# Designing a nanobody against a helix-turn-helix protein

The target, a helix-turn-helix domain-containing protein from Kordiimonas sp.: MDNLKRTIGQRVKLLRSARHLSQEQLAEEIGRGISSISKLERGIMMPGIDTLVLLAGALNCSLDDFVRPLEDTAMKAKGRGERAHLDQEAWAVLANLDNVELKAVISTARAISDLHKSRS

The starting nanobody: QVQLVESGGGLVQVGGSLRLSCVVSGSISSLNVLGWYRQAPGKRREMVADIFGTDNTNYAGSVKGRFTISRDNAKKTSYLQMNNVKPEDTGVYYCRLTANSSYWGQGTQVTVSS

In silico complex, binder last:
Amino acid sequence: MDNLKRTIGQRVKLLRSARHLSQEQLAEEIGRGISSISKLERGIMMPGIDTLVLLAGALNCSLDDFVRPLEDTAMKAKGRGERAHLDQEAWAVLANLDNVELKAVISTARAISDLHKSRS
Amino acid sequence: QVQLVESGGGLVQVGGSLRLSCVVSGSISSLNVLGWYRQAPGKRREMVADIFGTDNTNYAGSVKGRFTISRDNAKKTSYLQMNNVKPEDTGVYYCRLTANSSYWGQGTQVTVSS
Repeated sequence: MDNLKRTIGQRVKLLRSARHLSQEQLAEEIGRGISSISKLERGIMMPGIDTLVLLAGALNCSLDDFVRPLEDTAMKAKGRGERAHLDQEAWAVLANLDNVELKAVISTARAISDLHKSRS
Repeated sequence: QVQLVESGGGLVQVGGSLRLSCVVSGSISSLNVLGWYRQAPGKRREMVADIFGTDNTNYAGSVKGRFTISRDNAKKTSYLQMNNVKPEDTGVYYCRLTANSSYWGQGTQVTVSS
């Protein structure tokens, strides 16, 4: 499917760029050719399942993240699109933070998480 | 927690054979990729071979036809059979398991003597 190839390619490019990896560096990390990374990111080629597993490991995501639609929560009620949108927005904001800023965000998120656990 | 324990490295003469083993402690699944990488002094670590499932194998061109990767999921073990070894095969060989993350062994030295 053209839509699936495009979705996989867009997500790989997004995640690779967020980690500041070149296509060559990603190809080296997963033990594949740079031309394969270029083709899959452009949506020209469907990667094999072995390549998707290697990409998930290198990009620290699940195999599901590449093959599910962007609305992969499959929520039927209100909020299904809202949560996915918030996740995407959070990821985009965090990707622009330096290490000091990110540590501060993690500290805050951990405190909120701990507070939530203590109320249950 | 996943740990990888490599064995079988050592000294081998040019043209000889050596078999590397990697035992994975913890859970593995048929959907994981098991691989072997190597690094010679002053060079980048390079993929040697990997296997997905029972027979979806990939090899670096420099080892194709001489090395064979296999796996035994019941024993949680990956094997690299190295035949007709050459001096350029000298290096530290690393076992790799890729799932939701990549896990690496500590490496085993293979030295090909002339």

The site combined a largely nonpolar helical stretch of the target (I49 to A58, including the acidic D50) with a neighbouring segment carrying E28, E29 and R32. Numbering is sequential along each chain, not an antibody scheme, and both chains have a D50. All structures and binding changes here were computed, not observed. Each trial altered the template, meaning the best design so far.

## Trial 1: L31W

The binder's L31, in CDR1, only grazed target V53. With tryptophan there, the design ranked lower and could not be placed confidently on the target. The large ring may have been hard to accommodate.

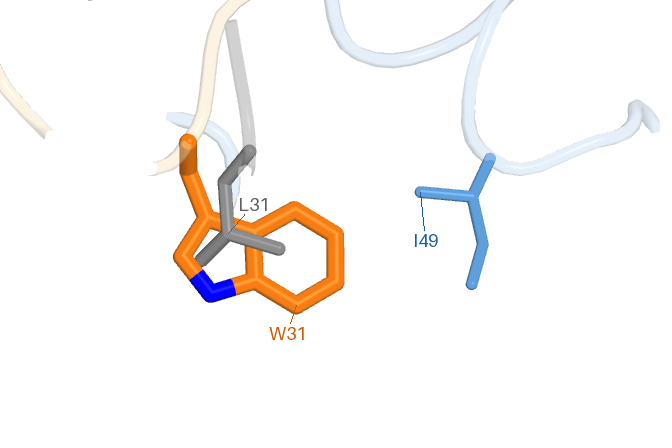
L31W laid onto the template's pose near target I49, with the old side chain gray, the new one orange and target residues blue. Throughout, dashed lines are the polar contacts of just the one model drawn; only those that persist from model to model count as bonds in the text.

## Trial 2: S101R

In CDR3, S101 lightly touched target G57 and N60. Arginine was predicted to bind far more tightly and entered the template. It merely brushed G57, so its contacts did not explain the gain.

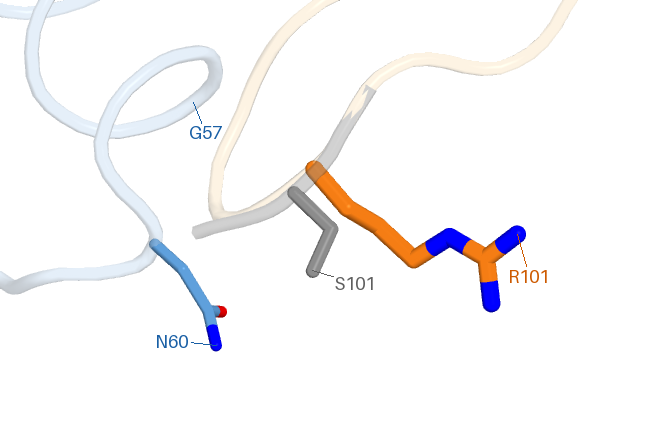
S101R beside target G57 and N60.

## Trial 3: N56K

N56, in CDR2, made slight contact with target I49 and D50. Lysine was predicted to improve binding and was kept. It lay against both residues and formed a salt bridge with that aspartate, probably benefiting from a long hydrocarbon stem tipped with a complementary charge.

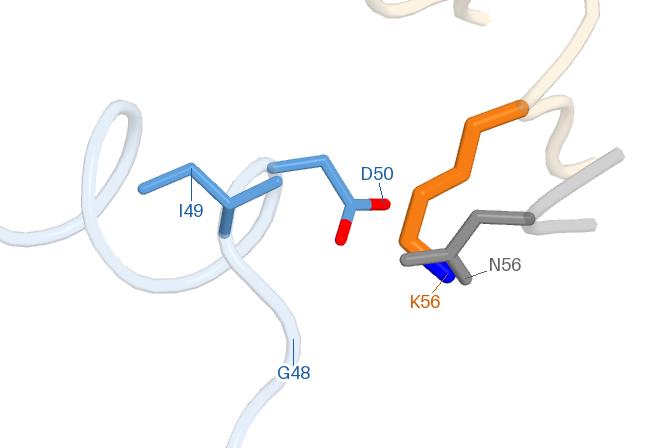
N56K with target G48, I49 and D50.

## Trial 4: F52R

The CDR2 residue F52 rested on target I49, D50 and V53. Arginine was predicted to be highly damaging, and no reliable pose emerged. Despite the acid nearby, this spot seemed to need a nonpolar surface more than a charge.

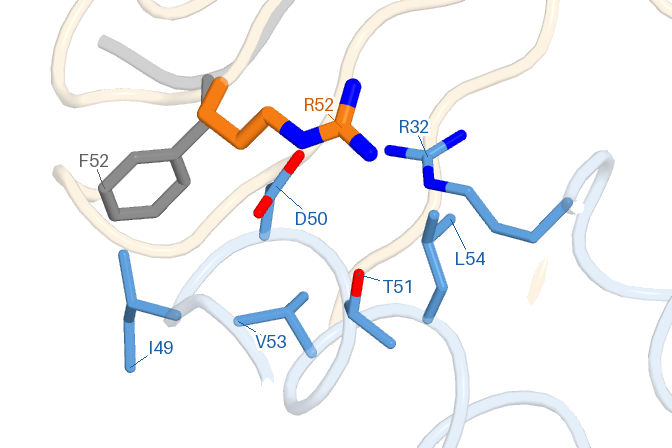
F52R on the template's pose, with target R32, I49, D50, T51, V53 and L54.

## Trial 5: T98F

T98, in CDR3, sat against target L54. The phenylalanine variant ranked higher and became the template. Its ring covered target V53, L54 and G57, likely burying more nonpolar surface.

Elsewhere, binder Y37 gained a hydrogen bond to the backbone of target E29, and binder N100 and S102 formed backbone-to-backbone hydrogen bonds with target C61 and G57, respectively. The close approach between the two chains' D50 residues, which repel each other, also disappeared.

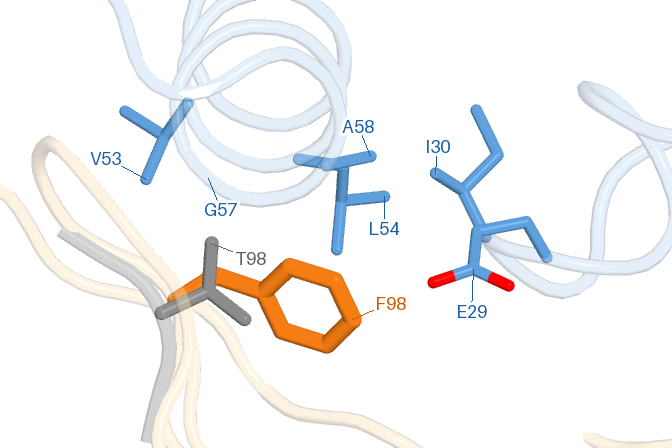
T98F among target E29, I30, V53, L54, G57 and A58.

## Trial 6: R101G

The binder's R101 now brushed target A56, G57 and N60. Glycine was predicted to bind more weakly. It kept those light contacts and added C61, but binder A99, N100 and S102 lost their backbone hydrogen bonds to the target. Arginine may have helped hold CDR3 in a shape that flexible glycine could not maintain.

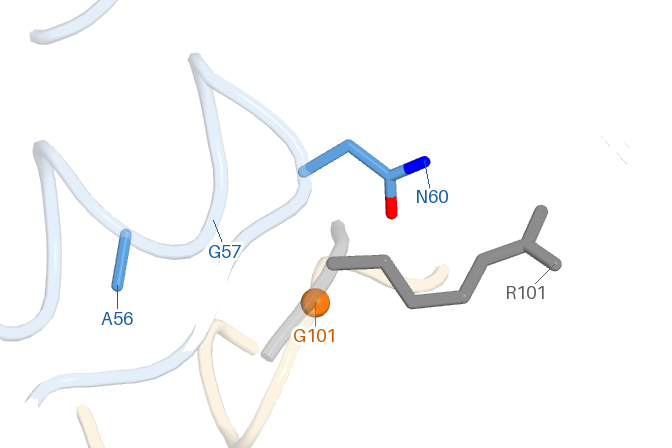
R101G near target A56, G57 and N60.

## Trial 7: R96N

R96, in CDR3, formed a salt bridge with target E29 and a hydrogen bond to its backbone. Asparagine ranked far lower, with no dependable pose. Being short and neutral, it presumably could not replace either interaction.

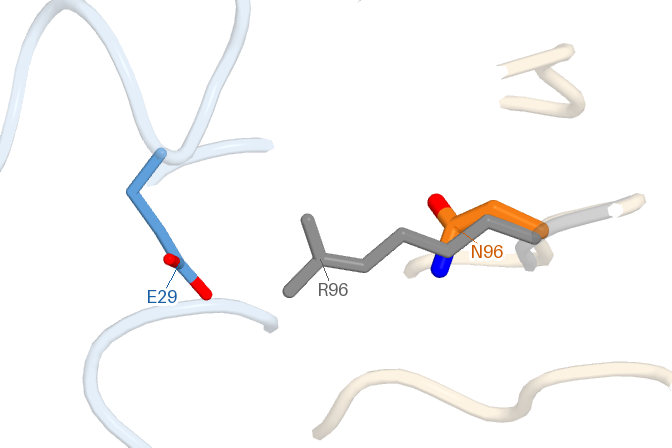
R96N on the template's pose, opposite target E29.

## Trial 8: R96K

The same arginine, bonded to the side chain and backbone of target E29, was changed to lysine. This was predicted to be tolerated, ranking about level, and the template retained arginine.

Lysine kept the backbone hydrogen bond without the salt bridge. Binder F98 shifted from target V53 toward I30, and binder V33 lost contact with target D50. A long, positive hydrogen-bond donor apparently mattered more than the salt bridge itself.

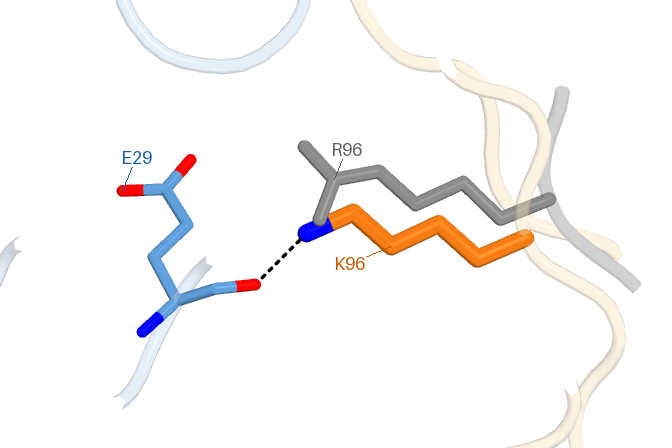
R96K facing target E29.

## Trial 9: R101N

Asparagine replaced R101 and its glancing contacts with target A56, G57 and N60. The change was predicted to impair binding severely, and the pose became uncertain. Serine, glycine and asparagine had all trailed arginine, suggesting that length or positive charge helped, although the contacts did not show how.

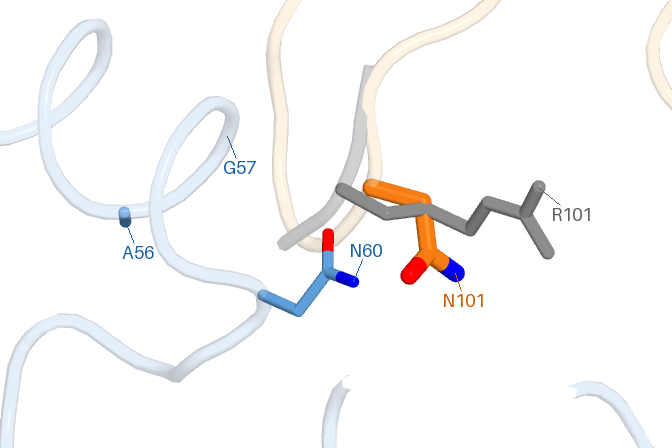
R101N on the template's pose, near target A56, G57 and N60.

## Trial 10: D50A

The binder's D50, in CDR2, made a salt bridge with target R32. Alanine was predicted to bind much more weakly and gave no trustworthy pose. A methyl group would probably leave that arginine without a polar partner.

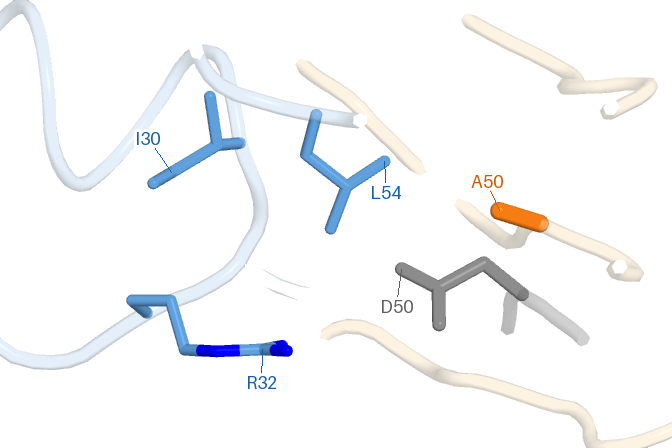
Binder D50A with target I30, R32 and L54.

## Trial 11: V33K

V33, in CDR1, nestled against target D50, V53 and L54. Lysine ranked far lower, and the complex could not be modelled confidently. A long, charged side chain likely fitted poorly in this mostly nonpolar spot, even with an acid at hand.

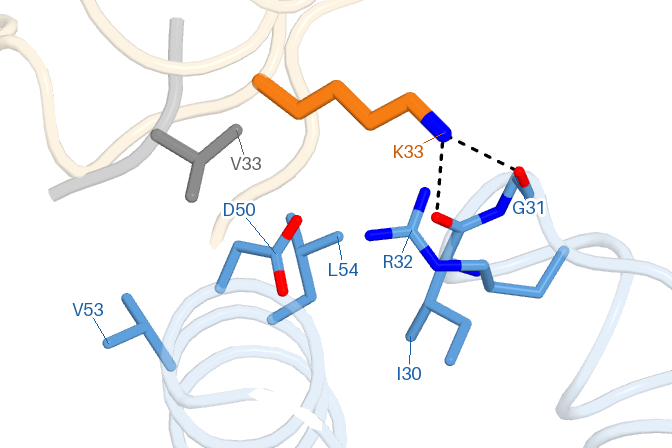
V33K on the template's pose, among target I30, G31, R32, D50, V53 and L54.

## Trial 12: A99Y

The CDR3 residue A99 made a backbone-to-backbone hydrogen bond with target G57. Tyrosine was predicted to impair binding. The bond survived and the ring added no contact, leaving the decline unexplained.

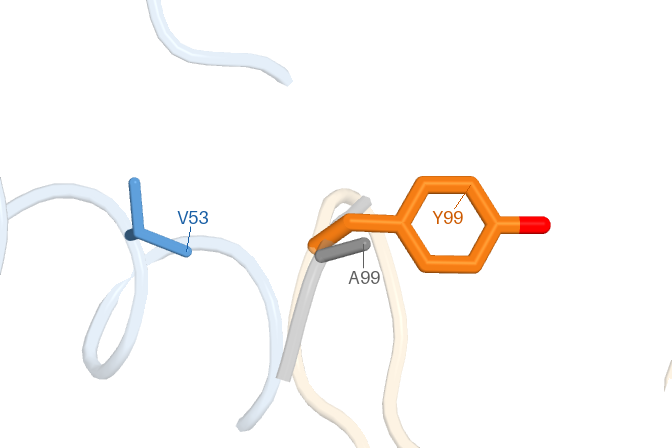
A99Y near target V53.

## Trial 13: D50S

Binder D50, the salt-bridge partner of target R32, was changed to serine. The variant ranked lower, though less drastically than alanine had.

Serine only skimmed R32. Binder R44 lost its salt bridge with target E28, binder N58 its packing against R32, and binder R96 its hydrogen bond to the E29 backbone. Closer packing of binder L31 on target V53 and binder M47 on target I30 evidently did not compensate. The hydroxyl may have partly stood in for the acid.

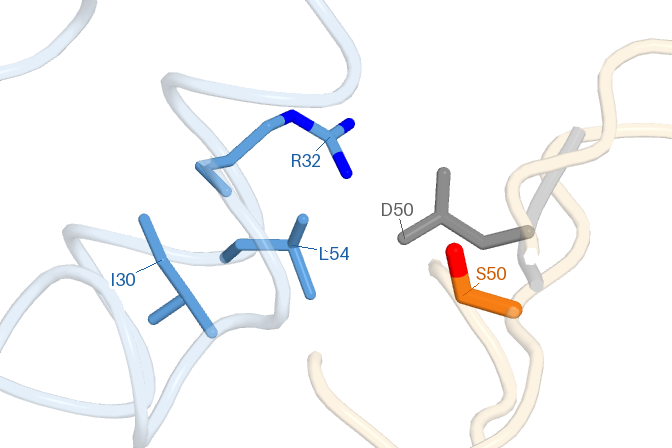
Binder D50S beside target I30, R32 and L54.

## Trial 14: L31I

Binder L31 lay at the fringe, just touching target V53 and L63. Isoleucine left predicted binding essentially unchanged, and leucine stayed. The same light contacts persisted, as might be expected for a side chain of similar size and chemistry.

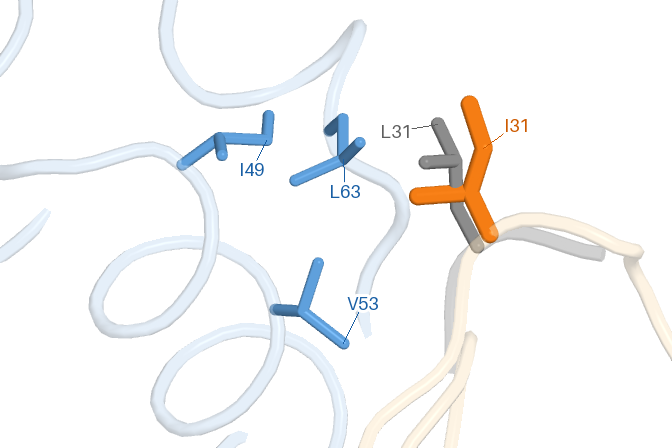
L31I with target I49, V53 and L63.

## Trial 15: D50F

Phenylalanine took the place of binder D50, which paired with target R32. It was predicted to be very damaging, and no convincing pose was found. All the replacements tried here removed the negative charge and ranked lower, pointing to the salt bridge as the likely cause. The ring may also have crowded the site.

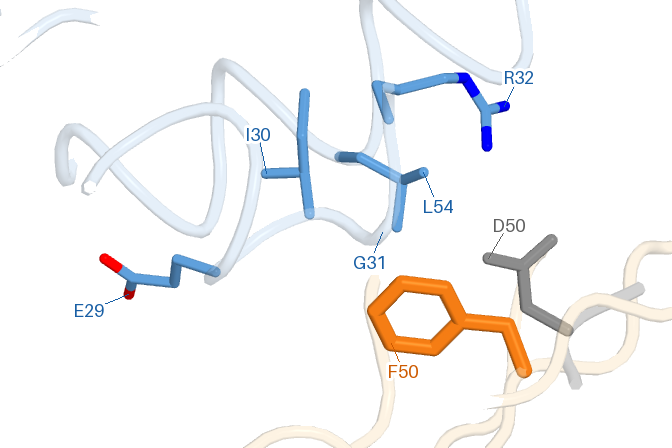
Binder D50F on the template's pose, with target E29, I30, G31, R32 and L54.

## Trial 16: N32D

The binder's N32, in CDR1, made marginal contact with target V53. Aspartate was predicted to bind far more weakly. That contact was unchanged and offered no explanation, though a new negative charge may have been unwelcome near a nonpolar, partly acidic surface.

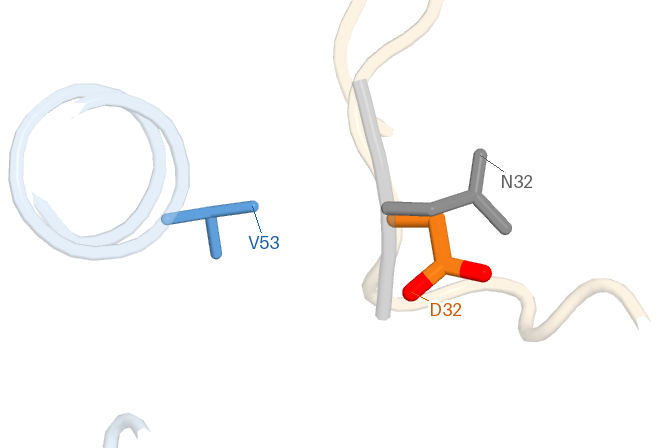
Binder N32D next to target V53.

## The final design

The best design carried S101R, N56K and T98F. It ranked far higher than the start, and its predicted interface was confident.

Its sequence: QVQLVESGGGLVQVGGSLRLSCVVSGSISSLNVLGWYRQAPGKRREMVADIFGTDKTNYAGSVKGRFTISRDNAKKTSYLQMNNVKPEDTGVYYCRLFANRSYWGQGTQVTVSS

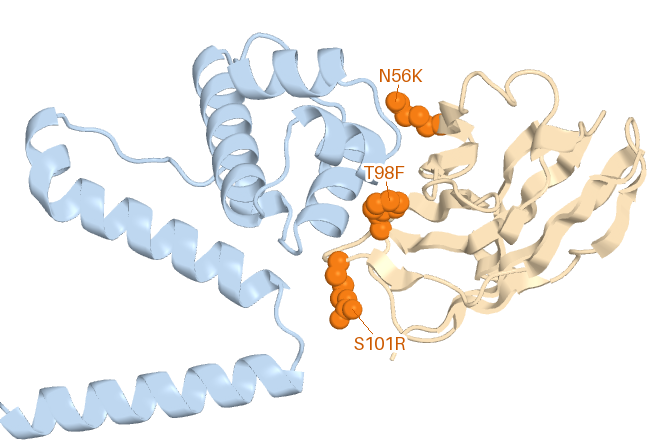
The final complex, with the target pale blue, the binder pale orange and the changed side chains as orange spheres.

## What this target wants

The predictions favored nonpolar cover for the target helix from I49 to G57, supplied by binder V33 and the aromatic rings of F52 and F98. Around it they favored matched charges: aspartate at binder position 50 for target R32, lysine at 56 for target D50, and arginine or lysine at 96 for target E29.

In CDR3, arginine was preferred at 101, and the modelled backbone of A99, N100 and S102 bonded to target G57 and C61. Framework residues Y37, R44 and M47 also met the target but were never varied.

The predictions argued against positive charges at binder positions 33 and 52, an acid at 32, bulky rings at 31 and 99, short neutral side chains at 96 and 101, and loss of the acid at 50.